# Engineering a nanobody against a dTTP/UTP pyrophosphatase

The target was a dTTP/UTP pyrophosphatase from the Terrabacteria group: MLILASSSPRRQLLLKKVVEDFSIRVPDYDERSLHLPPESLALEESKMKAYAVFSLHPQDEVLACDTTVVLKGEVLGKPKSEEDAIAMLLRESGQWQTVLSGYTYLRKGKEISRTVATKVLFNPLSEEQIREYVATKKPLDKAGAYGIQDDYPLIASIQGSFDNVMGLPTEALIKHVKPFLRTK

The starting nanobody was: QVQLVESGGGLVQAGGSLRLSCAASGFDASRSVMGWYRQAPGKEREFVAAIIIAVNYTYYADSVKGRFTISRDNAKNTVYLQMNSLKPEDTAVYYCAVIIFSSGTESELEFYWGQGTQVTVSS

In silico complex, binder last:
Amino acid sequence: MLILASSSPRRQLLLKKVVEDFSIRVPDYDERSLHLPPESLALEESKMKAYAVFSLHPQDEVLACDTTVVLKGEVLGKPKSEEDAIAMLLRESGQWQTVLSGYTYLRKGKEISRTVATKVLFNPLSEEQIREYVATKKPLDKAGAYGIQDDYPLIASIQGSFDNVMGLPTEALIKHVKPFLRTK
Amino acid sequence: QVQLVESGGGLVQAGGSLRLSCAASGFDASRSVMGWYRQAPGKEREFVAAIIIAVNYTYYADSVKGRFTISRDNAKNTVYLQMNSLKPEDTAVYYCAVIIFSSGTESELEFYWGQGTQVTVSS
Repeated sequence: MLILASSSPRRQLLLKKVVEDFSIRVPDYDERSLHLPPESLALEESKMKAYAVFSLHPQDEVLACDTTVVLKGEVLGKPKSEEDAIAMLLRESGQWQTVLSGYTYLRKGKEISRTVATKVLFNPLSEEQIREYVATKKPLDKAGAYGIQDDYPLIASIQGSFDNVMGLPTEALIKHVKPFLRTK
Repeated sequence: QVQLVESGGGLVQAGGSLRLSCAASGFDASRSVMGWYRQAPGKEREFVAAIIIAVNYTYYADSVKGRFTISRDNAKNTVYLQMNSLKPEDTAVYYCAVIIFSSGTESELEFYWGQGTQVTVSS
């Protein structure tokens, strides 16, 4: 049985593009302040989540993922407040950023671990537009204070995977993980 | 080449304590998860505790949280399980285990077990 090591509703929905059936186990791993460069952070977090779940289920397959938003070399986490979300979006306005997802697949005898990068260009956004978006409460639980799937005109251009920006690089999983799955 | 040697098992009264040790060799510990599993007679082997060595992150089965502590000796590849407030239901063979991983994008996931050490908790 494939186990998704994530509580994210978006990742659960997206994984259905790769496999028909899977179970969910929330990893007993607090995302810690790993002091890693932005380019490695998501990958190493995905490994820690996967190992934690696999330790409890060593006869199963485990998939974990972590997603990091990087603006000008800085990791943008989840906003701490509405005010923080507004400040974050003001910095992102009109700028290119990189969304990095790390994923890790484990089963007995196999580990696959890769990073997927997608570049995202924000529309120029007025403070009024940003405040309107933050008022929906949708950005408050998301890295970078936004969800590309939110019905709001935040994004001008994407170079890469839309699904990666949503939190699971399904195209990469189909290419690099699906051939090794025991689960259909 | 990978060797895991458990020690510290024995007989103890309920409410007592034991400290298990696992001396490990033959691998790069910085690329591993080390832990403890146990198997009671007639039951499946179950997870007890683990430590992700690279980040010193510890996690536990619900049945032992607050009573058991996993730790490592920073100078050696040795992992300890401090077991406090022991109960008769903790009676089992305790196995040290290790998951070894590489830095590559695709690698063998290696999982090894020790021989086990008996822990018996009498009432």

The site centred on a target helix bearing M48, Y51, A52, F54, S55 and L56. On one side, the nanobody's CDR2 met a target loop around D28 and Y29. On the other, CDR3 ran along a target strand from K110 to R114.

Both chains are numbered sequentially, without an antibody numbering scheme, and residues belong to the nanobody unless identified as the target's. All structures and judgements of binding here came from prediction, and none was measured. Each mutant was compared with the working design, the best sequence up to that point.

1. V55→I in CDR2, made with T105→E in CDR3, came out behind in the prediction. V55 had rested against target L34, whereas the larger isoleucine met target Y29. E105 kept the backbone hydrogen bond to target S113 and added a salt bridge to target R114, but a new charge pair was not enough to improve the design.

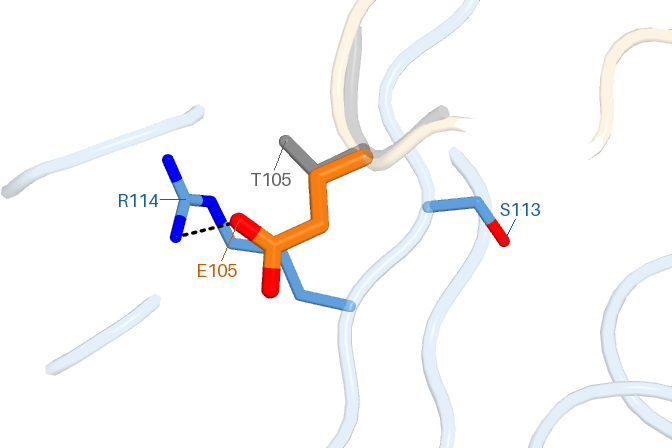
T105→E beside target S113 and R114, with the old side chain gray, the new one orange and target residues blue. The close-ups each come from a single predicted structure, whose polar contacts are dashed; the description keeps to bonds found in a majority of the models.

2. With Y57→G and Y59→G in CDR2, the nanobody was predicted to bind much more weakly. Y57 had lain against target D28 and Y29 and hydrogen-bonded to that loop's backbone. Y59 had covered target A52, S55 and L56, with a hydrogen bond to the serine. No reliable binding arrangement remained, probably because glycine removed these contacts and loosened the backbone.

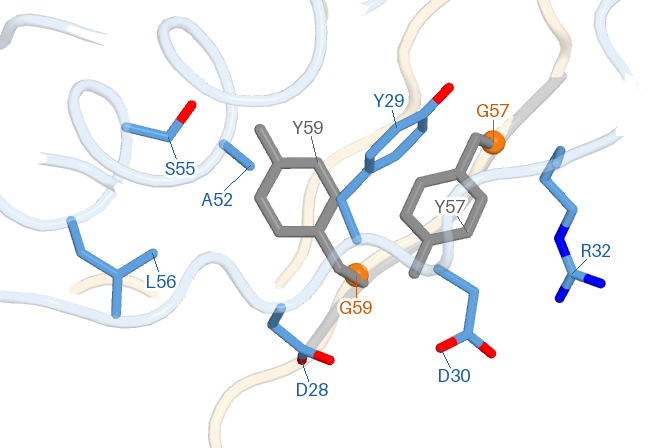
Y57→G and Y59→G laid onto the earlier pose, near target D28, Y29, A52, S55 and L56.

3. T105→E alone came out about level in the prediction. It again added a salt bridge to target R114, which may have barely repaid the cost of drawing two charges out of water. This suggested that the loss in mutant 1 involved V55→I, alone or in combination.

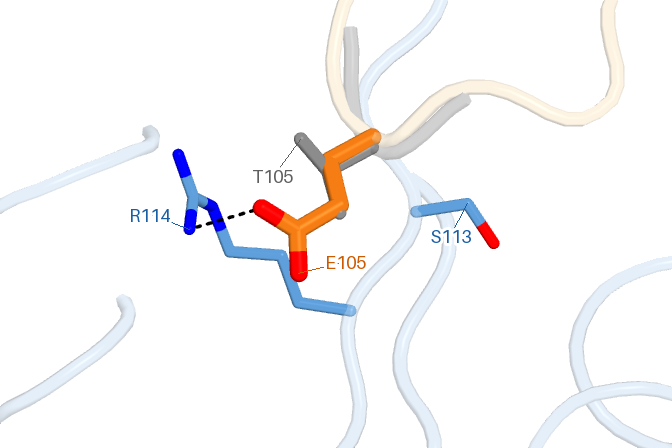
T105→E with target S113 and R114.

4. The CDR3 pair S107→R and L109→Y fell far behind in the prediction. S107 had paired its backbone with that of target E111, while L109 had nestled among target F54, L106, G109 and K110. The mutant could not be placed with confidence. Either larger side chain might have crowded this close approach.

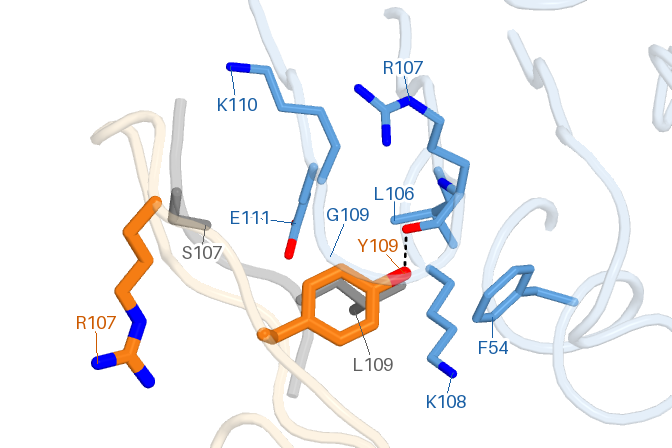
S107→R and L109→Y near target F54 and the target segment from L106 to E111.

5. F101→L and F111→L, both in CDR3, gave much weaker predicted binding. F101 had contacted target Y51, and F111 had contacted target F54 and P58. Leucine kept the hydrophobic character but lacked the broad ring face, which may explain why no dependable complex emerged. The two effects could not be separated.

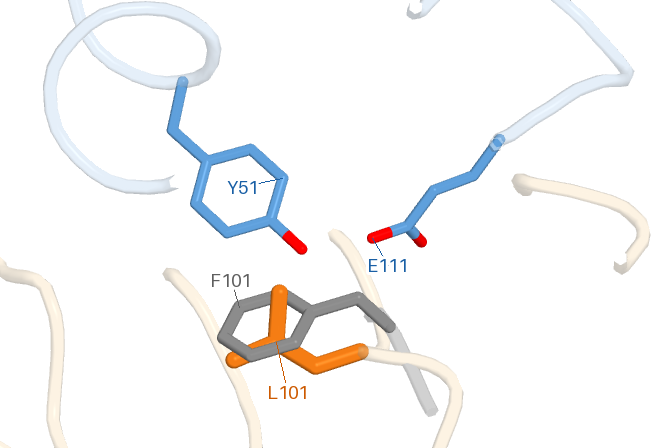
F101→L near target Y51 and E111.

6. V55→I in CDR2, now with S107→G in CDR3, came out ahead in the prediction. I55 retained target L34 and also reached target M48, extending a hydrophobic patch. G107 kept the backbone bond to target E111, which needed no side chain, and S102 gained a backbone hydrogen bond to the same residue. Glycine may have let the loop settle, although neither change was tested alone. Both entered the working design.

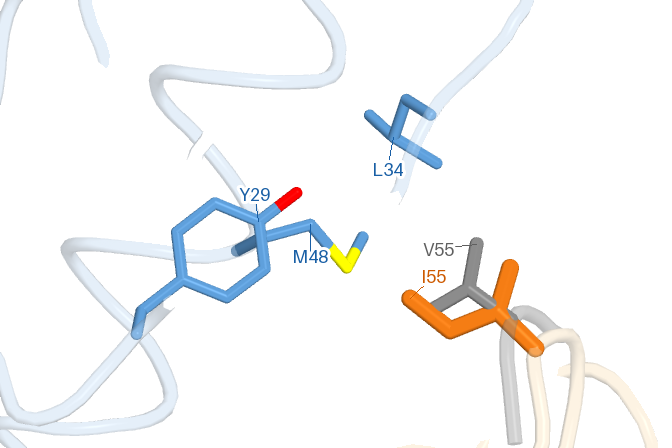
V55→I among target Y29, L34 and M48.

7. The mutant carrying Y59→S in CDR2 and L109→I in CDR3 was predicted to bind more weakly. Serine only grazed target S55 and L56, losing the tyrosine's packing and hydrogen bond. I109 still met target F54 but lost target L106 and a backbone bond to target G109. New contacts from I52 and Y57 to target A52 apparently did not compensate.

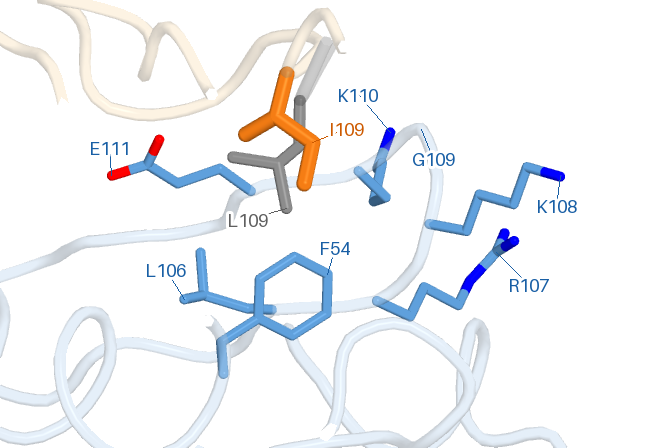
L109→I near target F54, L106, G109 and E111.

8. L109→Y on its own came out far behind in the prediction. Leucine had fitted against target F54, L106 and K110, whereas the tyrosine mutant had no trustworthy placement. The recess probably could not accommodate a long, rigid ring with a polar tip, which could also account for mutant 4.

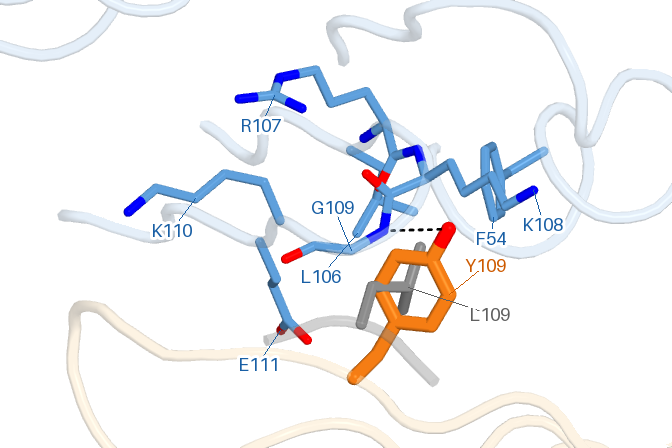
L109→Y near target F54, L106 and K110.

9. Combining I52→L in CDR2 with F101→Y in CDR3 greatly weakened predicted binding. L52 still touched target M48, and Y101 still touched target Y51. Elsewhere, Y59 lost target L56 while T105 gained target R114. These small shifts did not explain so large a loss.

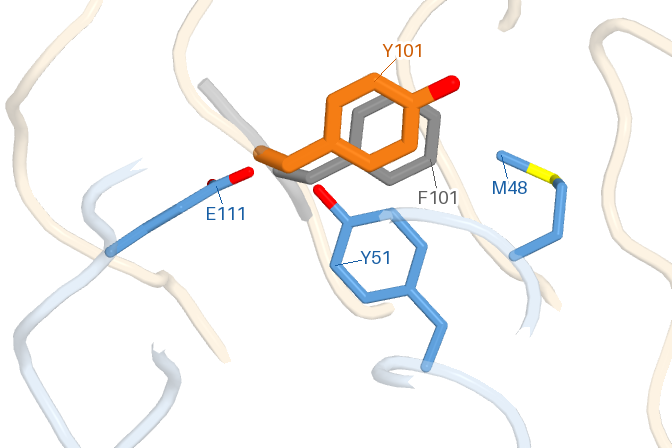
F101→Y beside target M48, Y51 and E111.

10. S102→K and T105→N in CDR3 put the mutant far behind in the prediction. The original residues had made backbone hydrogen bonds with target E111 and S113, respectively. Although lysine might seem a good partner for that glutamate, no reliable complex was found. Compact side chains may have been needed for the loop to lie along the strand.

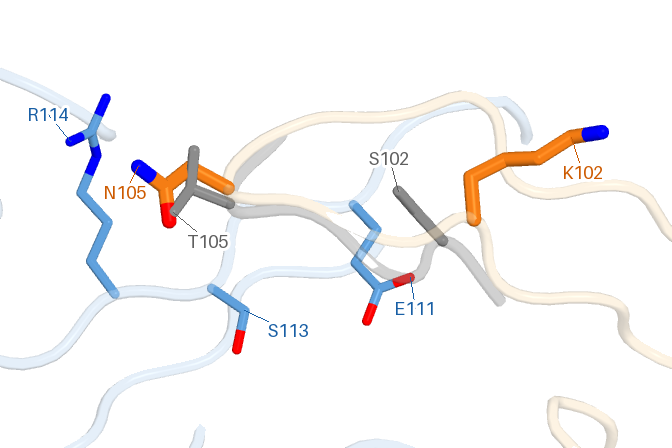
S102→K and T105→N near target E111, S113 and R114.

11. S30→D in CDR1 and T58→K in CDR2 left predicted binding essentially unchanged. Neither position made a lasting target contact before or after, so the new charges probably faced solvent. The changes were not kept.

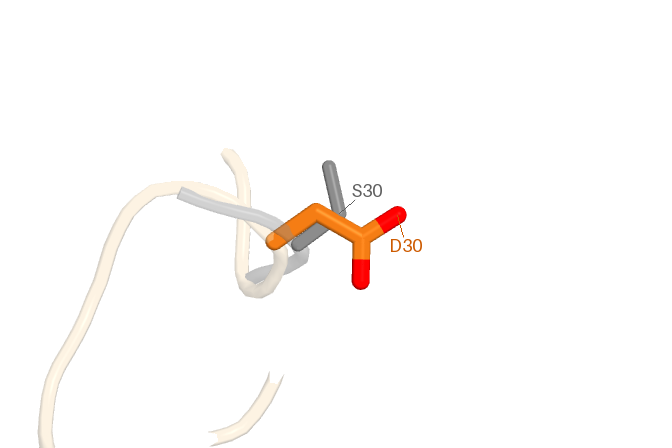
S30→D, with no target residue close enough to be drawn.

12. With V33→R in CDR1 and L109→T in CDR3, binding was predicted to be far weaker. V33 had leaned on target Y51, and L109 had occupied the recess beside target F54. The mutant could not be positioned reliably. A bulky charge at the first site or a smaller, polar group at the second could each have spoiled hydrophobic packing.

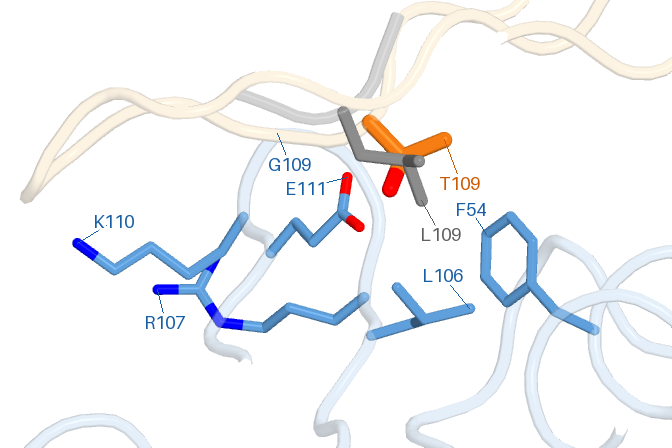
L109→T laid onto the earlier pose, near target F54, L106 and K110.

13. F101→L together with L109→I came out far behind in the prediction. The original CDR3 residues had engaged target Y51 and F54, and their replacements yielded no convincing complex. Each change had already appeared in a losing pair, suggesting that shape mattered as well as hydrophobicity, though neither was isolated.

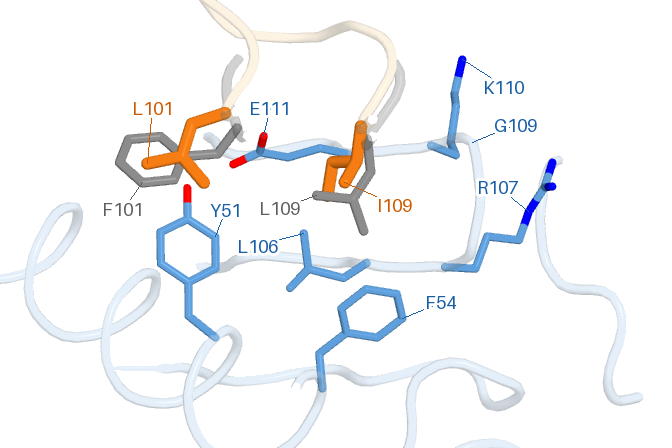
F101→L and L109→I near target Y51, F54 and L106.

14. T105→E, made on the working design containing I55 and G107, again finished about level in the prediction. The backbone bond to target S113 persisted, and the glutamate added packing and a salt bridge with target R114. The extra contacts brought no clear benefit, and threonine stayed.

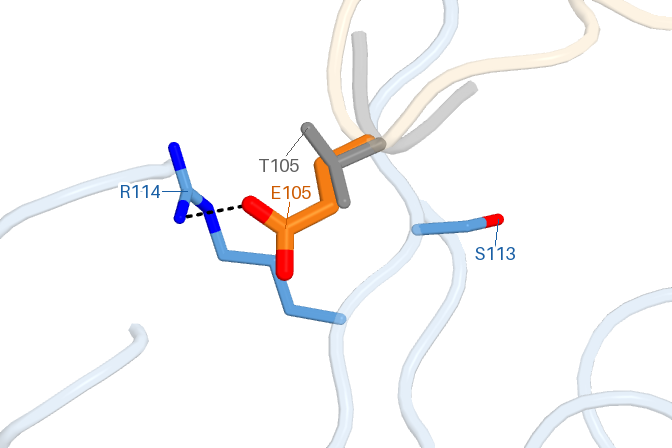
T105→E next to target S113 and R114.

15. The CDR3 mutant I100→P was predicted to bind more tightly. Isoleucine had made no steady contact, and proline only brushed target Y51. Elsewhere, R31 gained a salt bridge to target E44 while nearing the like-charged target K47, and I52 reached target A52. F47, Y57 and E106 each lost a contact. Proline restricts the backbone, so it may have helped by favoring a suitable loop shape. It joined the working design.

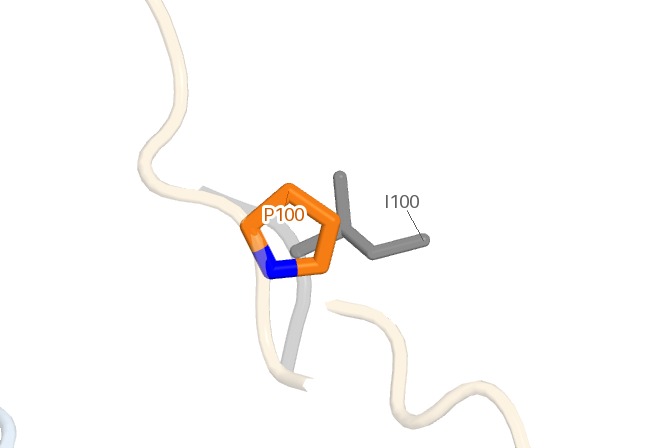
I100→P, with no target residue near enough to be shown.

16. M34→E in CDR1 and F111→I in CDR3 came out ahead in the prediction. Position 34 had no persistent target contact in either form, and I111 kept target F54 while giving up target P58. Meanwhile, Y57 gained target P27, I99 gained target F54, and S102 formed a backbone hydrogen bond with target Y51. The benefit may have come from this wider adjustment, but could not be assigned to either change. Both were carried forward.

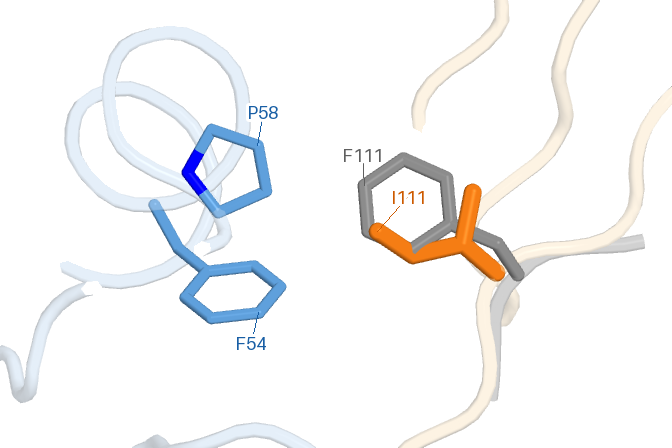
F111→I beside target F54 and P58.

17. F101→Y alone was predicted to bind far more weakly. Both rings lay against target M48 and Y51, but CDR2 contacts were rearranged: I52 moved from target A52 to M48, Y57 lost target P27, and Y59 traded packing on target L56 for S55. The added hydroxyl may have been poorly accommodated, nudging the whole interface. It could likewise explain mutant 9.

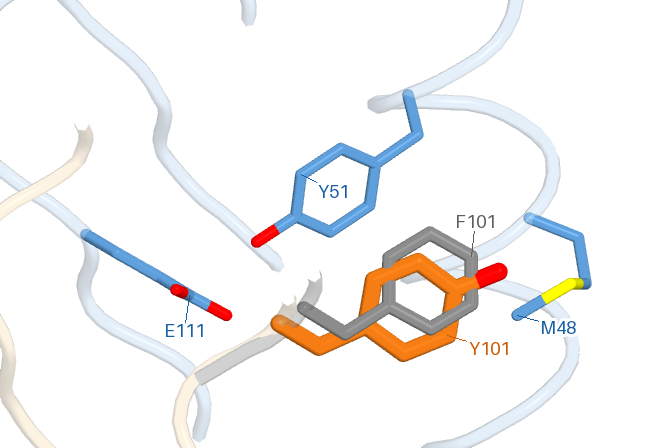
F101→Y with target M48, Y51 and E111.

18. L109→D fell far behind in the prediction. In the working design, this CDR3 leucine was surrounded by target Y51, F54, L106, R107, G109 and K110. Aspartate left no credible binding arrangement, probably because burying a short, charged side chain cost more than the nearby basic residues could repay.

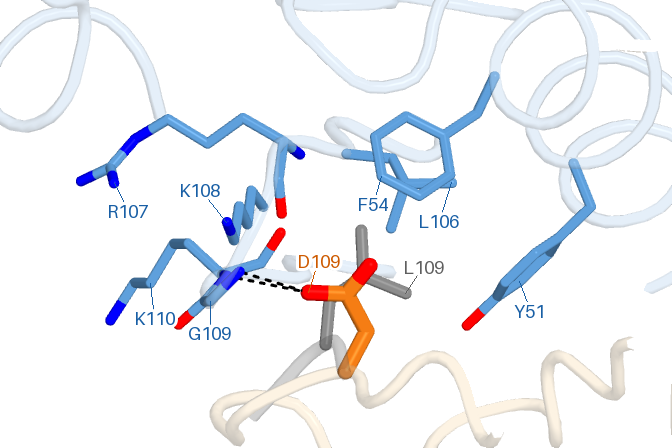
L109→D among target Y51, F54, L106, R107 and K110.

The best design was mutant 16, which carried M34→E, V55→I, I100→P, S107→G and F111→I and came out far ahead of the start in the prediction: QVQLVESGGGLVQAGGSLRLSCAASGFDASRSVEGWYRQAPGKEREFVAAIIIAINYTYYADSVKGRFTISRDNAKNTVYLQMNSLKPEDTAVYYCAVIPFSSGTEGELEIYWGQGTQVTVSS

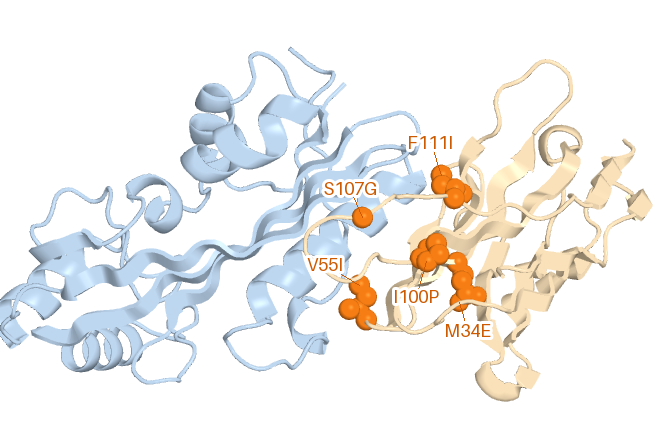
The final complex, with the target pale blue, the nanobody pale orange and side chains that differ from the start as orange spheres.

The predictions favored a binder that covered the target helix with closely fitted hydrophobic side chains. The clearest preferences were leucine at 109, in the recess by target F54 and L106, and phenylalanine at 101, against target M48 and Y51. V33, I52, I55, I99 and I111 extended this surface. Y57 and Y59, judged only in paired changes, supplied both ring packing and hydrogen bonds to the target loop and helix.

Along the target strand, the favored design relied largely on backbone hydrogen bonds, with small residues at 102 and 107, and proline at 100 probably shaped the loop. Position 105 accepted threonine or glutamate about equally. The predictions argued against tyrosine or aspartate at 109, a hydroxyl on the ring at 101, and removal of both CDR2 tyrosines, and they gave no reward for an added salt bridge to target R114.